Student: Which surface of the target does this nanobody cover?

Tutor: The target is a YbgC/YbaW family acyl-CoA thioester hydrolase from Simonsiella muelleri, and the binder covers a patch of strands, nearby loops and both chain ends. Every structure, gain and loss we discuss is computed, not measured.

Student: Here are the sequences, numbered sequentially rather than by an antibody scheme.

Target: MSHSIYIHNFHLDGYGHVNNARYLEFLEQARWHYFQQLNMSEILRQIQLVVVHLDIQYRQAIECDETILIDTHILSAQSRRLMLQQIIRLSGSLKIAAQANVTLMPTQNGKTFRLPETVLQKFNQLISQEK

Starting binder: QVQLVESGGGLVQAGGSLRLSCAASGSISRINYVGWYRQAPGKQRELVAVILSDGATKYADSVEGRSTISSDNAKNTVYLQLSSLKPEDTAVYYCNAIRIRPSPSGETYDYWGQGTQVTVSS

Computed backbone of the complex, before any changes:
């Protein structure tokens, strides 16, 4: 599933490129969009998915007035651990600007939480469909 | 494997129209992006238009308002309709498909057709 973001002047750093921290914000926006399209927004307001690890490779700078496309995929799902892959592409060339592996831990009330079996079955079905 | 075959190119007078076709065969159910690129002599290949699997489309500024990308899933074909053609649109047009295979290393696969020549005379 793909999410589109337009890049404005206020996203830029002092070198005229998107600040590296902004990439993480774009990835988060894309994750929320991804789960919304899966009709999981309500459950995920009750279960906080906390990022516990993020590995990102920056391949190309992103400039003003570009549109980026972000694809989100589930790599693996376990009751207390969700791993995602996210790829940022420049829409004007389809070249990869960055890619990341993101590890999420479900929590509720400040404690680790087991994802419901129905949620796990849905995620495993999506993983199967995308292989 | 995905195979792409372009057709519909040819010689056309300025102001005319053409519809390019990209027919796909093979394992096509997992394609994330289909794009049309063009390359004029001595220039770099440039993206013209892209259609995403959800039907969303994007166009290069140079053809926006003069082109339409669309798909016919029953025929496994993506079309690029070009209108109000100009001599600077002369190029070889290539179809491209991108498949994303989720993995920790981030595997993606690009498939290209052989190209179809579009020549716009003044």
């Amino acid at each position: 599933m793909s999410h589109s973001i337009y890049i404005h002047n206020f996203h830029l750093d002092g070198y005229g490129h998107v600040n590296n921290a902004r990439y993480l914000e774009f990835l988060e926006q894309a994750r929320w969009h991804y789960f919304q399209q899966l009709n999981m927004s309500e459950i995920l307001r009750q279960i906080q998915l906390v990022v516990v690890h993020l590995d990102i490779q920056y391949r190309q700078a992103i400039e003003c007035d570009e549109t980026i496309l972000i694809d989100t995929h589930i790599l693996s799902a376990q009751s207390r651990r969700l791993m995602l892959q996210q790829i940022i592409r420049l829409s004007g060339s389809l070249k990869i600007a960055a890619q990341a592996n993101v590890t999420l831990m479900p929590t509720q009330n400040g404690k680790t939480f087991r994802l419901p079996e129905t949620v796990l079955q849905k995620f495993n079905q999506l993983i199967s469909q995308e292989k | 494997q995905v195979q792409l075959v372009e057709s519909g190119g040819g010689l056309v007078q300025a102001g005319g129209s053409l519809r390019l076709s990209c027919a796909a065969s093979g394992s096509i159910s997992r394609i994330n992006y289909v794009g049309w690129y063009r390359q004029a002599p001595g220039k770099q290949r440039e993206l013209v238009a892209v259609i995403l699997s959800d039907g969303a489309t994007k166009y290069a500024d140079s053809v926006e308002g003069r082109s339409t990308i669309s798909s016919d899933n029953a025929k496994n074909t993506v079309y690029l309709q070009l209108s109000s053609l100009k001599p600077e649109d002369t190029a070889v047009y290539y179809c491209n498909a991108i498949r994303i295979r989720p993995s920790p290393s981030g595997e993606t696969y690009d498939y290209w057709g052989q190209g179809t020549q579009v020549t716009v005379s003044s």

Is K58→Y, in the binder's CDR2, an upgrade?

Tutor: Yes, a predicted upgrade, and it carries forward. Lysine hydrogen-bonds to target S4, whereas tyrosine lies against target L69 and S91. Covering that exposed leucine with a ring is probably worth more than the lost bond.

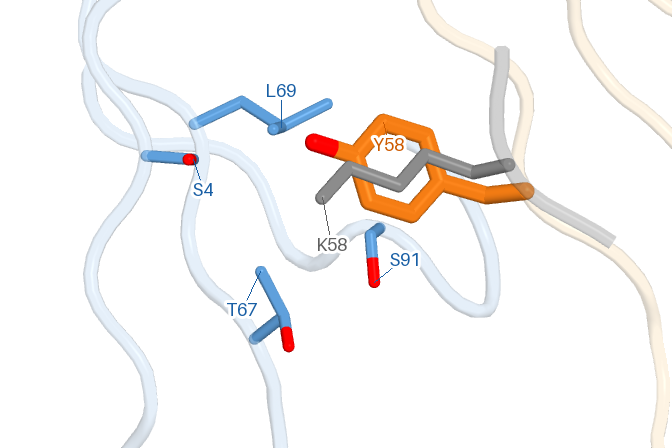
K58→Y near target S4, L69 and S91, with the old side chain gray, the new one orange and target residues blue. The close-ups each come from a single predicted structure, whose polar contacts are dashed; the text counts only contacts that most of the models share.

Student: What verdict would you give P102→Y in CDR3?

Tutor: Unfavourable; predicted binding goes down. Proline touches target H73 and E130, while tyrosine keeps only E130. The compact, rigid proline may fit better beside the histidine.

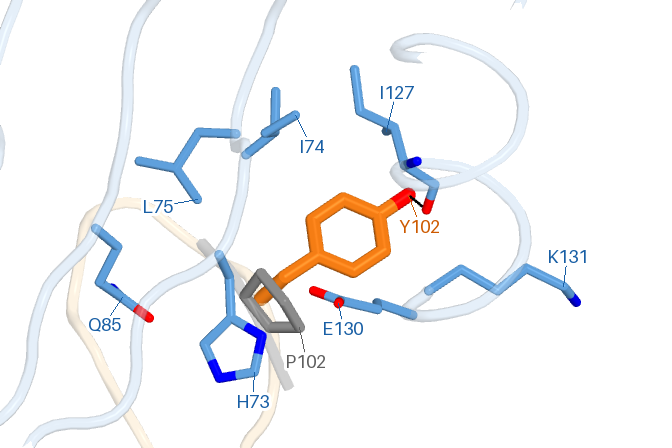
P102→Y near target H73 and E130.

Student: Against the best design so far, would Y33→I in CDR1 raise or lower binding?

Tutor: Lower it sharply, the prediction says. Tyrosine contacts target L69, D71, R89 and L94 and hydrogen-bonds to D71. With isoleucine, which is shorter and has no hydroxyl, no reliable bound arrangement emerges.

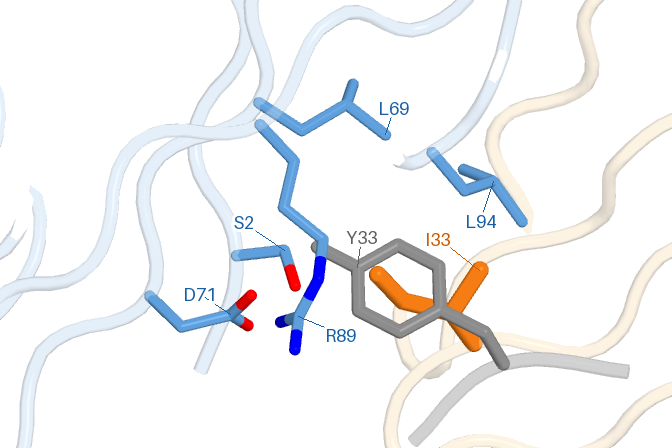
Y33→I near target L69, D71, R89 and L94.

Student: Does A56→R in CDR2 impair binding?

Tutor: No, it improves predicted binding and is kept. Alanine makes no lasting contact, but arginine hydrogen-bonds to the backbone of target S2. Its length seems to bring the target's N-terminus within reach.

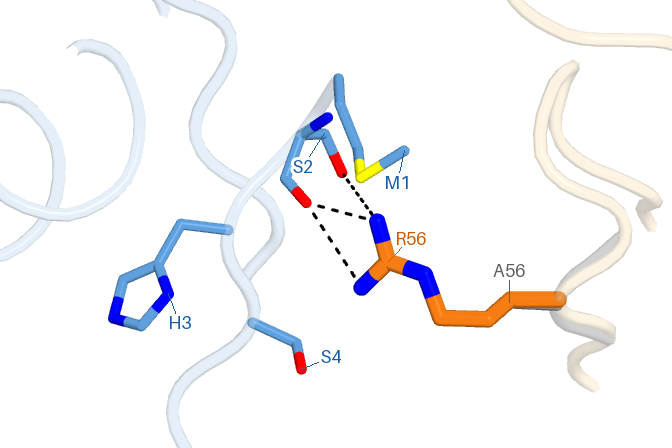
A56→R near target M1, S2, H3 and S4.

Student: How does R99→K + S105→R, both in CDR3, affect the favourability of binding?

Tutor: It is about unchanged in the model, so neither is adopted. Lysine loses arginine's hydrogen bond to the backbone of target K131, and binder R30 leaves target E130. Position 105 still bonds to target Q99 through its own backbone, which either residue can supply.

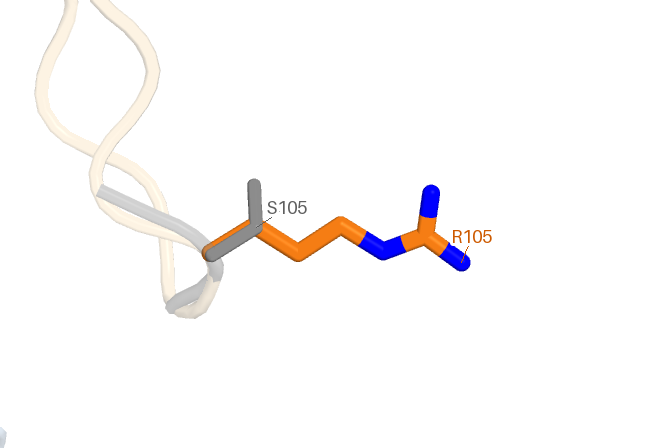
S105→R, with no target residue close enough to draw.

Student: Should Y58→D + I100→V, in CDR2 and CDR3, bind worse than the best design so far?

Tutor: Yes, far worse by prediction, with no dependable placement on the target. Aspartate puts a charge where the ring met target L69 and S91, and valine shortens a side chain resting on target D71. Either or both could be responsible.

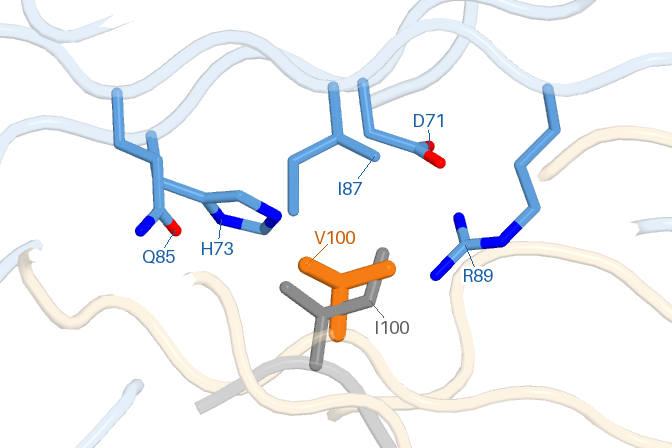
I100→V near target D71, H73 and I87.

Student: Is Y58→F + P102→S an upgrade?

Tutor: No, a large predicted downgrade. Phenylalanine keeps target L69 and S91 and adds T67. Serine retains target E130 and bonds to the backbone of I74, but gives up H73, while binder I98 loses target R89 and L94. Losing H73 echoes P102→Y, though this pair cannot isolate the cause.

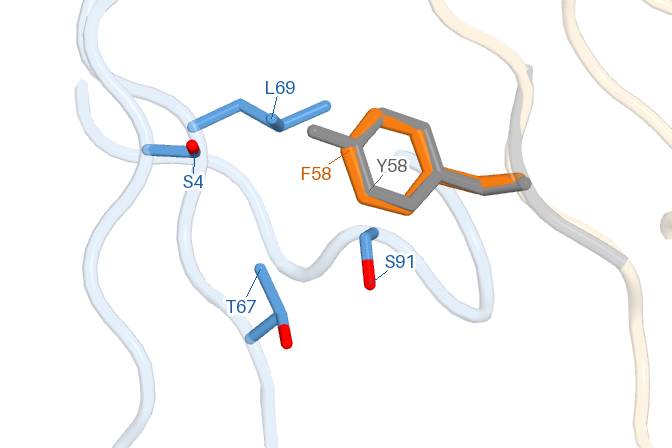
Y58→F near target T67, L69 and S91.

Student: What is your verdict on R56→T?

Tutor: Unfavourable; modelled binding falls. The hydrogen bond to the backbone of target S2 disappears, and nothing replaces it. Threonine can donate such bonds but, like alanine, is presumably too short.

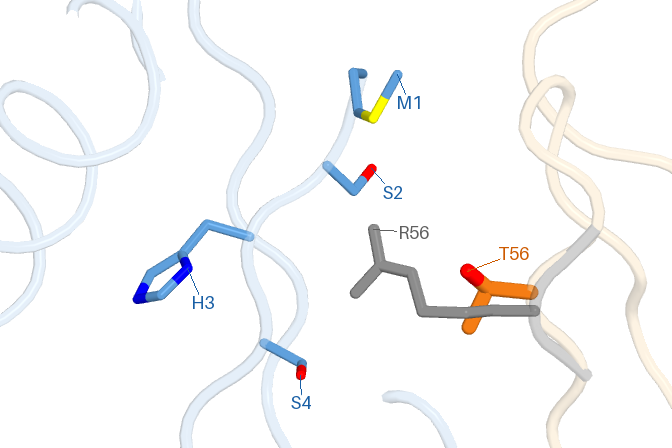
R56→T near target M1, S2, H3 and S4.

Student: Would R30→S + R56→L, in CDR1 and CDR2, raise or lower binding?

Tutor: It is expected to lower it greatly. Binder R30 bonds to the backbones of target Q129 and K131 and leans on E130 and K131; serine holds none of these. Leucine cannot make the bond to target S2. Grips on both chain ends go together, so their shares are unclear.

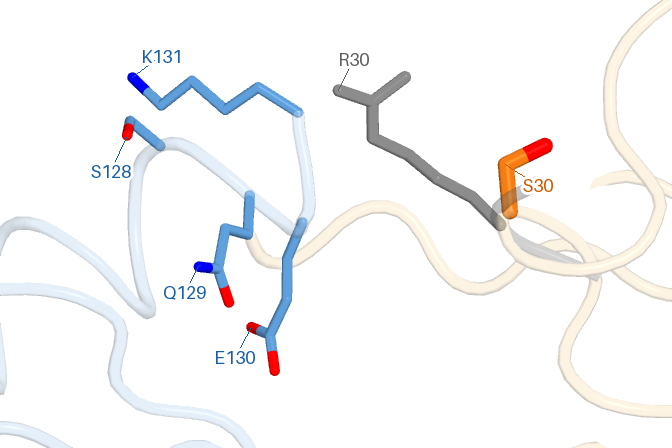
R30→S near target Q129, E130 and K131.

Student: Does I31→F + T108→E, in CDR1 and CDR3, impair binding?

Tutor: No, computed binding improves, and both carry forward. Position 31 has no persistent contact before or after. Threonine only grazes target I87 and R89, whereas glutamate forms a salt bridge with R89. Binder I100 also gains target I87, while binder R30 lets go of target Q129, E130 and K131. The charge pairing is a plausible explanation, but neither substitution appears alone.

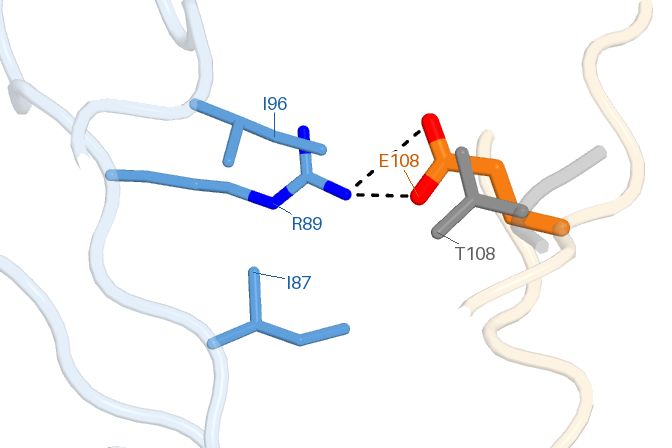
T108→E near target I87, R89 and I96.

Student: What does I98→Y + P104→F, both in CDR3, do to the favourability of binding?

Tutor: It drops steeply in the prediction, and no convincing complex forms. Binder I98 was brushing target R89 and L94, and the backbone of P104 was bonded to target N101. Two bulky rings may crowd the interface or reshape the loop, but their effects cannot be separated.

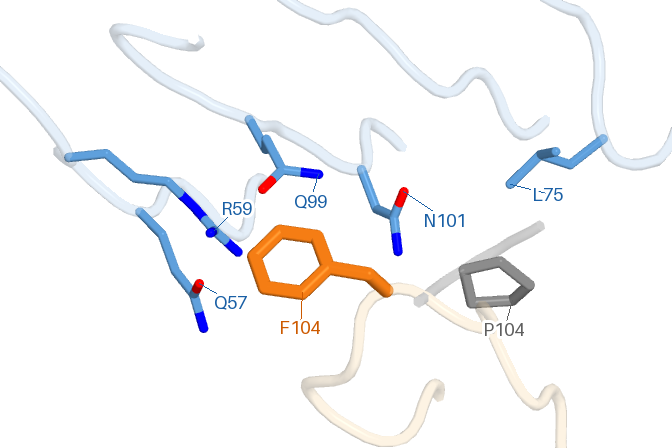
P104→F near target L75, Q99 and N101.

Student: Should R99→G bind worse than the best design so far?

Tutor: Yes, it is predicted to be much worse. The bond to target K131 goes, binder L52 leaves target L69, and binder I100 leaves target D71, which binder N32 now hydrogen-bonds to. Lysine also lost the K131 bond, in a pair with little net effect, so I suspect glycine's flexibility unsettles CDR3.

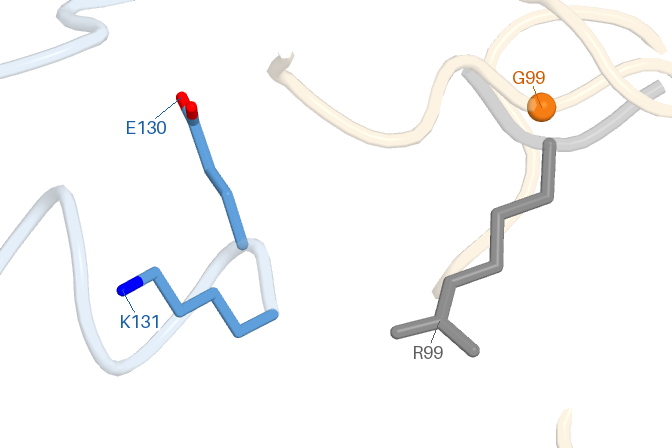
R99→G near target E130 and K131.

Student: Is Y33→H an upgrade?

Tutor: No, a severe downgrade in the model, leaving no trustworthy binding geometry. Histidine is aromatic, but smaller and more polar. It apparently cannot match tyrosine in covering target L69, R89 and L94 while bonding to D71.

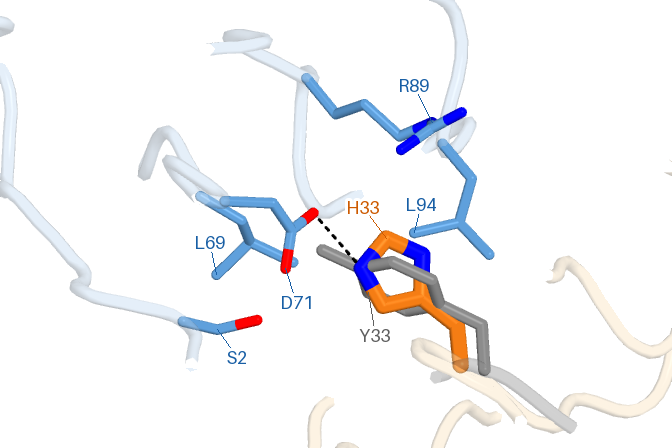
Y33→H near target L69, D71, R89 and L94.

Student: What verdict does D54→W in CDR2 get?

Tutor: Strongly unfavourable; predicted binding plunges and the binder's placement becomes uncertain. Aspartate only skims target M1, so the contacts don't explain this. Tryptophan may be too bulky or may disturb the loop's turn.

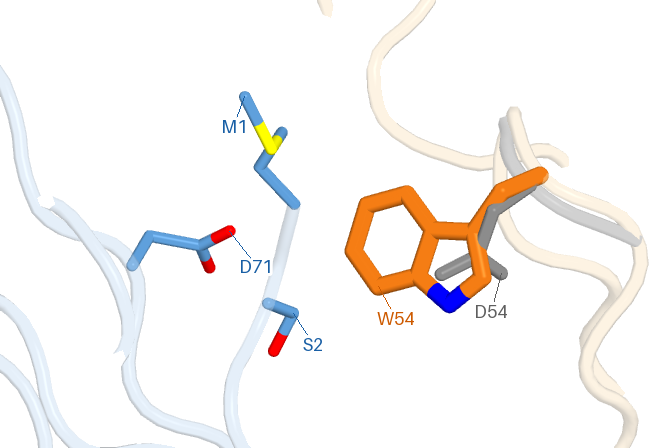
D54→W laid onto the earlier design's pose, near target M1, S2 and D71.

Student: Would R99→K alone raise or lower binding?

Tutor: Neither; expected binding is about level, and arginine stays. Lysine trades the bond to target K131 for a faint touch on E130. That bond looks dispensable, provided a long, basic side chain remains.

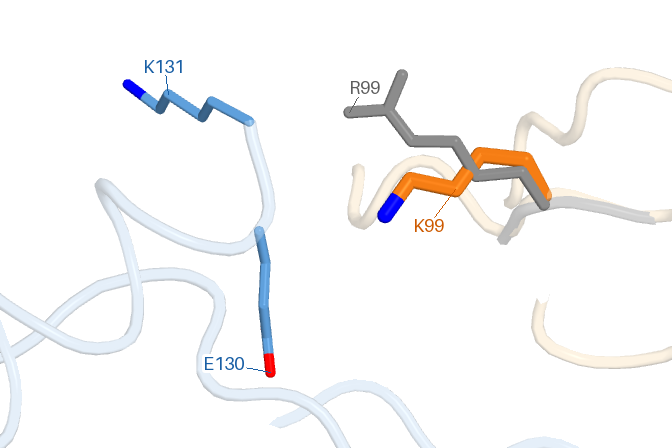
R99→K near target E130 and K131.

Student: Does P104→S impair binding?

Tutor: No, predicted binding is left intact, though without a gain, so proline stays. Both residues hydrogen-bond to target N101 through their backbone, which suggests the proline ring is not essential here.

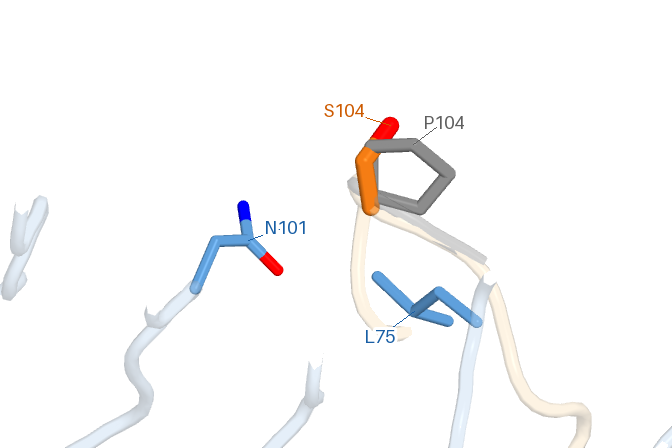
P104→S near target L75 and N101.

Student: Which design comes out best overall?

Tutor: The one carrying I31→F + A56→R + K58→Y + T108→E. It is predicted to bind far better than the start, with a confidently modelled interface.

Its sequence is: QVQLVESGGGLVQAGGSLRLSCAASGSISRFNYVGWYRQAPGKQRELVAVILSDGRTYYADSVEGRSTISSDNAKNTVYLQLSSLKPEDTAVYYCNAIRIRPSPSGEEYDYWGQGTQVTVSS

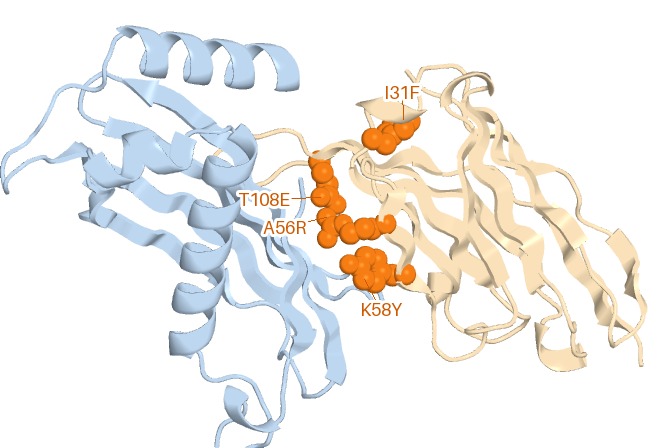
The final complex, with the target pale blue, the binder pale orange and side chains that differ from the start as orange spheres.

Student: So what does this target want from a binder?

Tutor: The predictions favor tyrosine at binder position 33, covering target L69, R89 and L94 and bonding to D71. Around it, hydrophobic binder residues L47, V50 and L52 meet those same leucines. They also favor tyrosine at 58 against target L69 and S91, and a long hydrogen-bond donor, arginine, at 56 to reach target S2. Glutamate at 108 opposite target R89 is favored too, although its evidence is shared with F31.

In CDR3, the models favor keeping I100 and P102 against target H73, and arginine or lysine at 99. Binder positions 103 to 105 use their backbone to hold target Q85, N101 and Q99, and tolerate some side-chain changes. The predictions argue against smaller replacements for Y33, short side chains at 56, glycine at 99, tryptophan at 54 and tyrosine at 102, and against adding bulky rings at 98 and 104 together.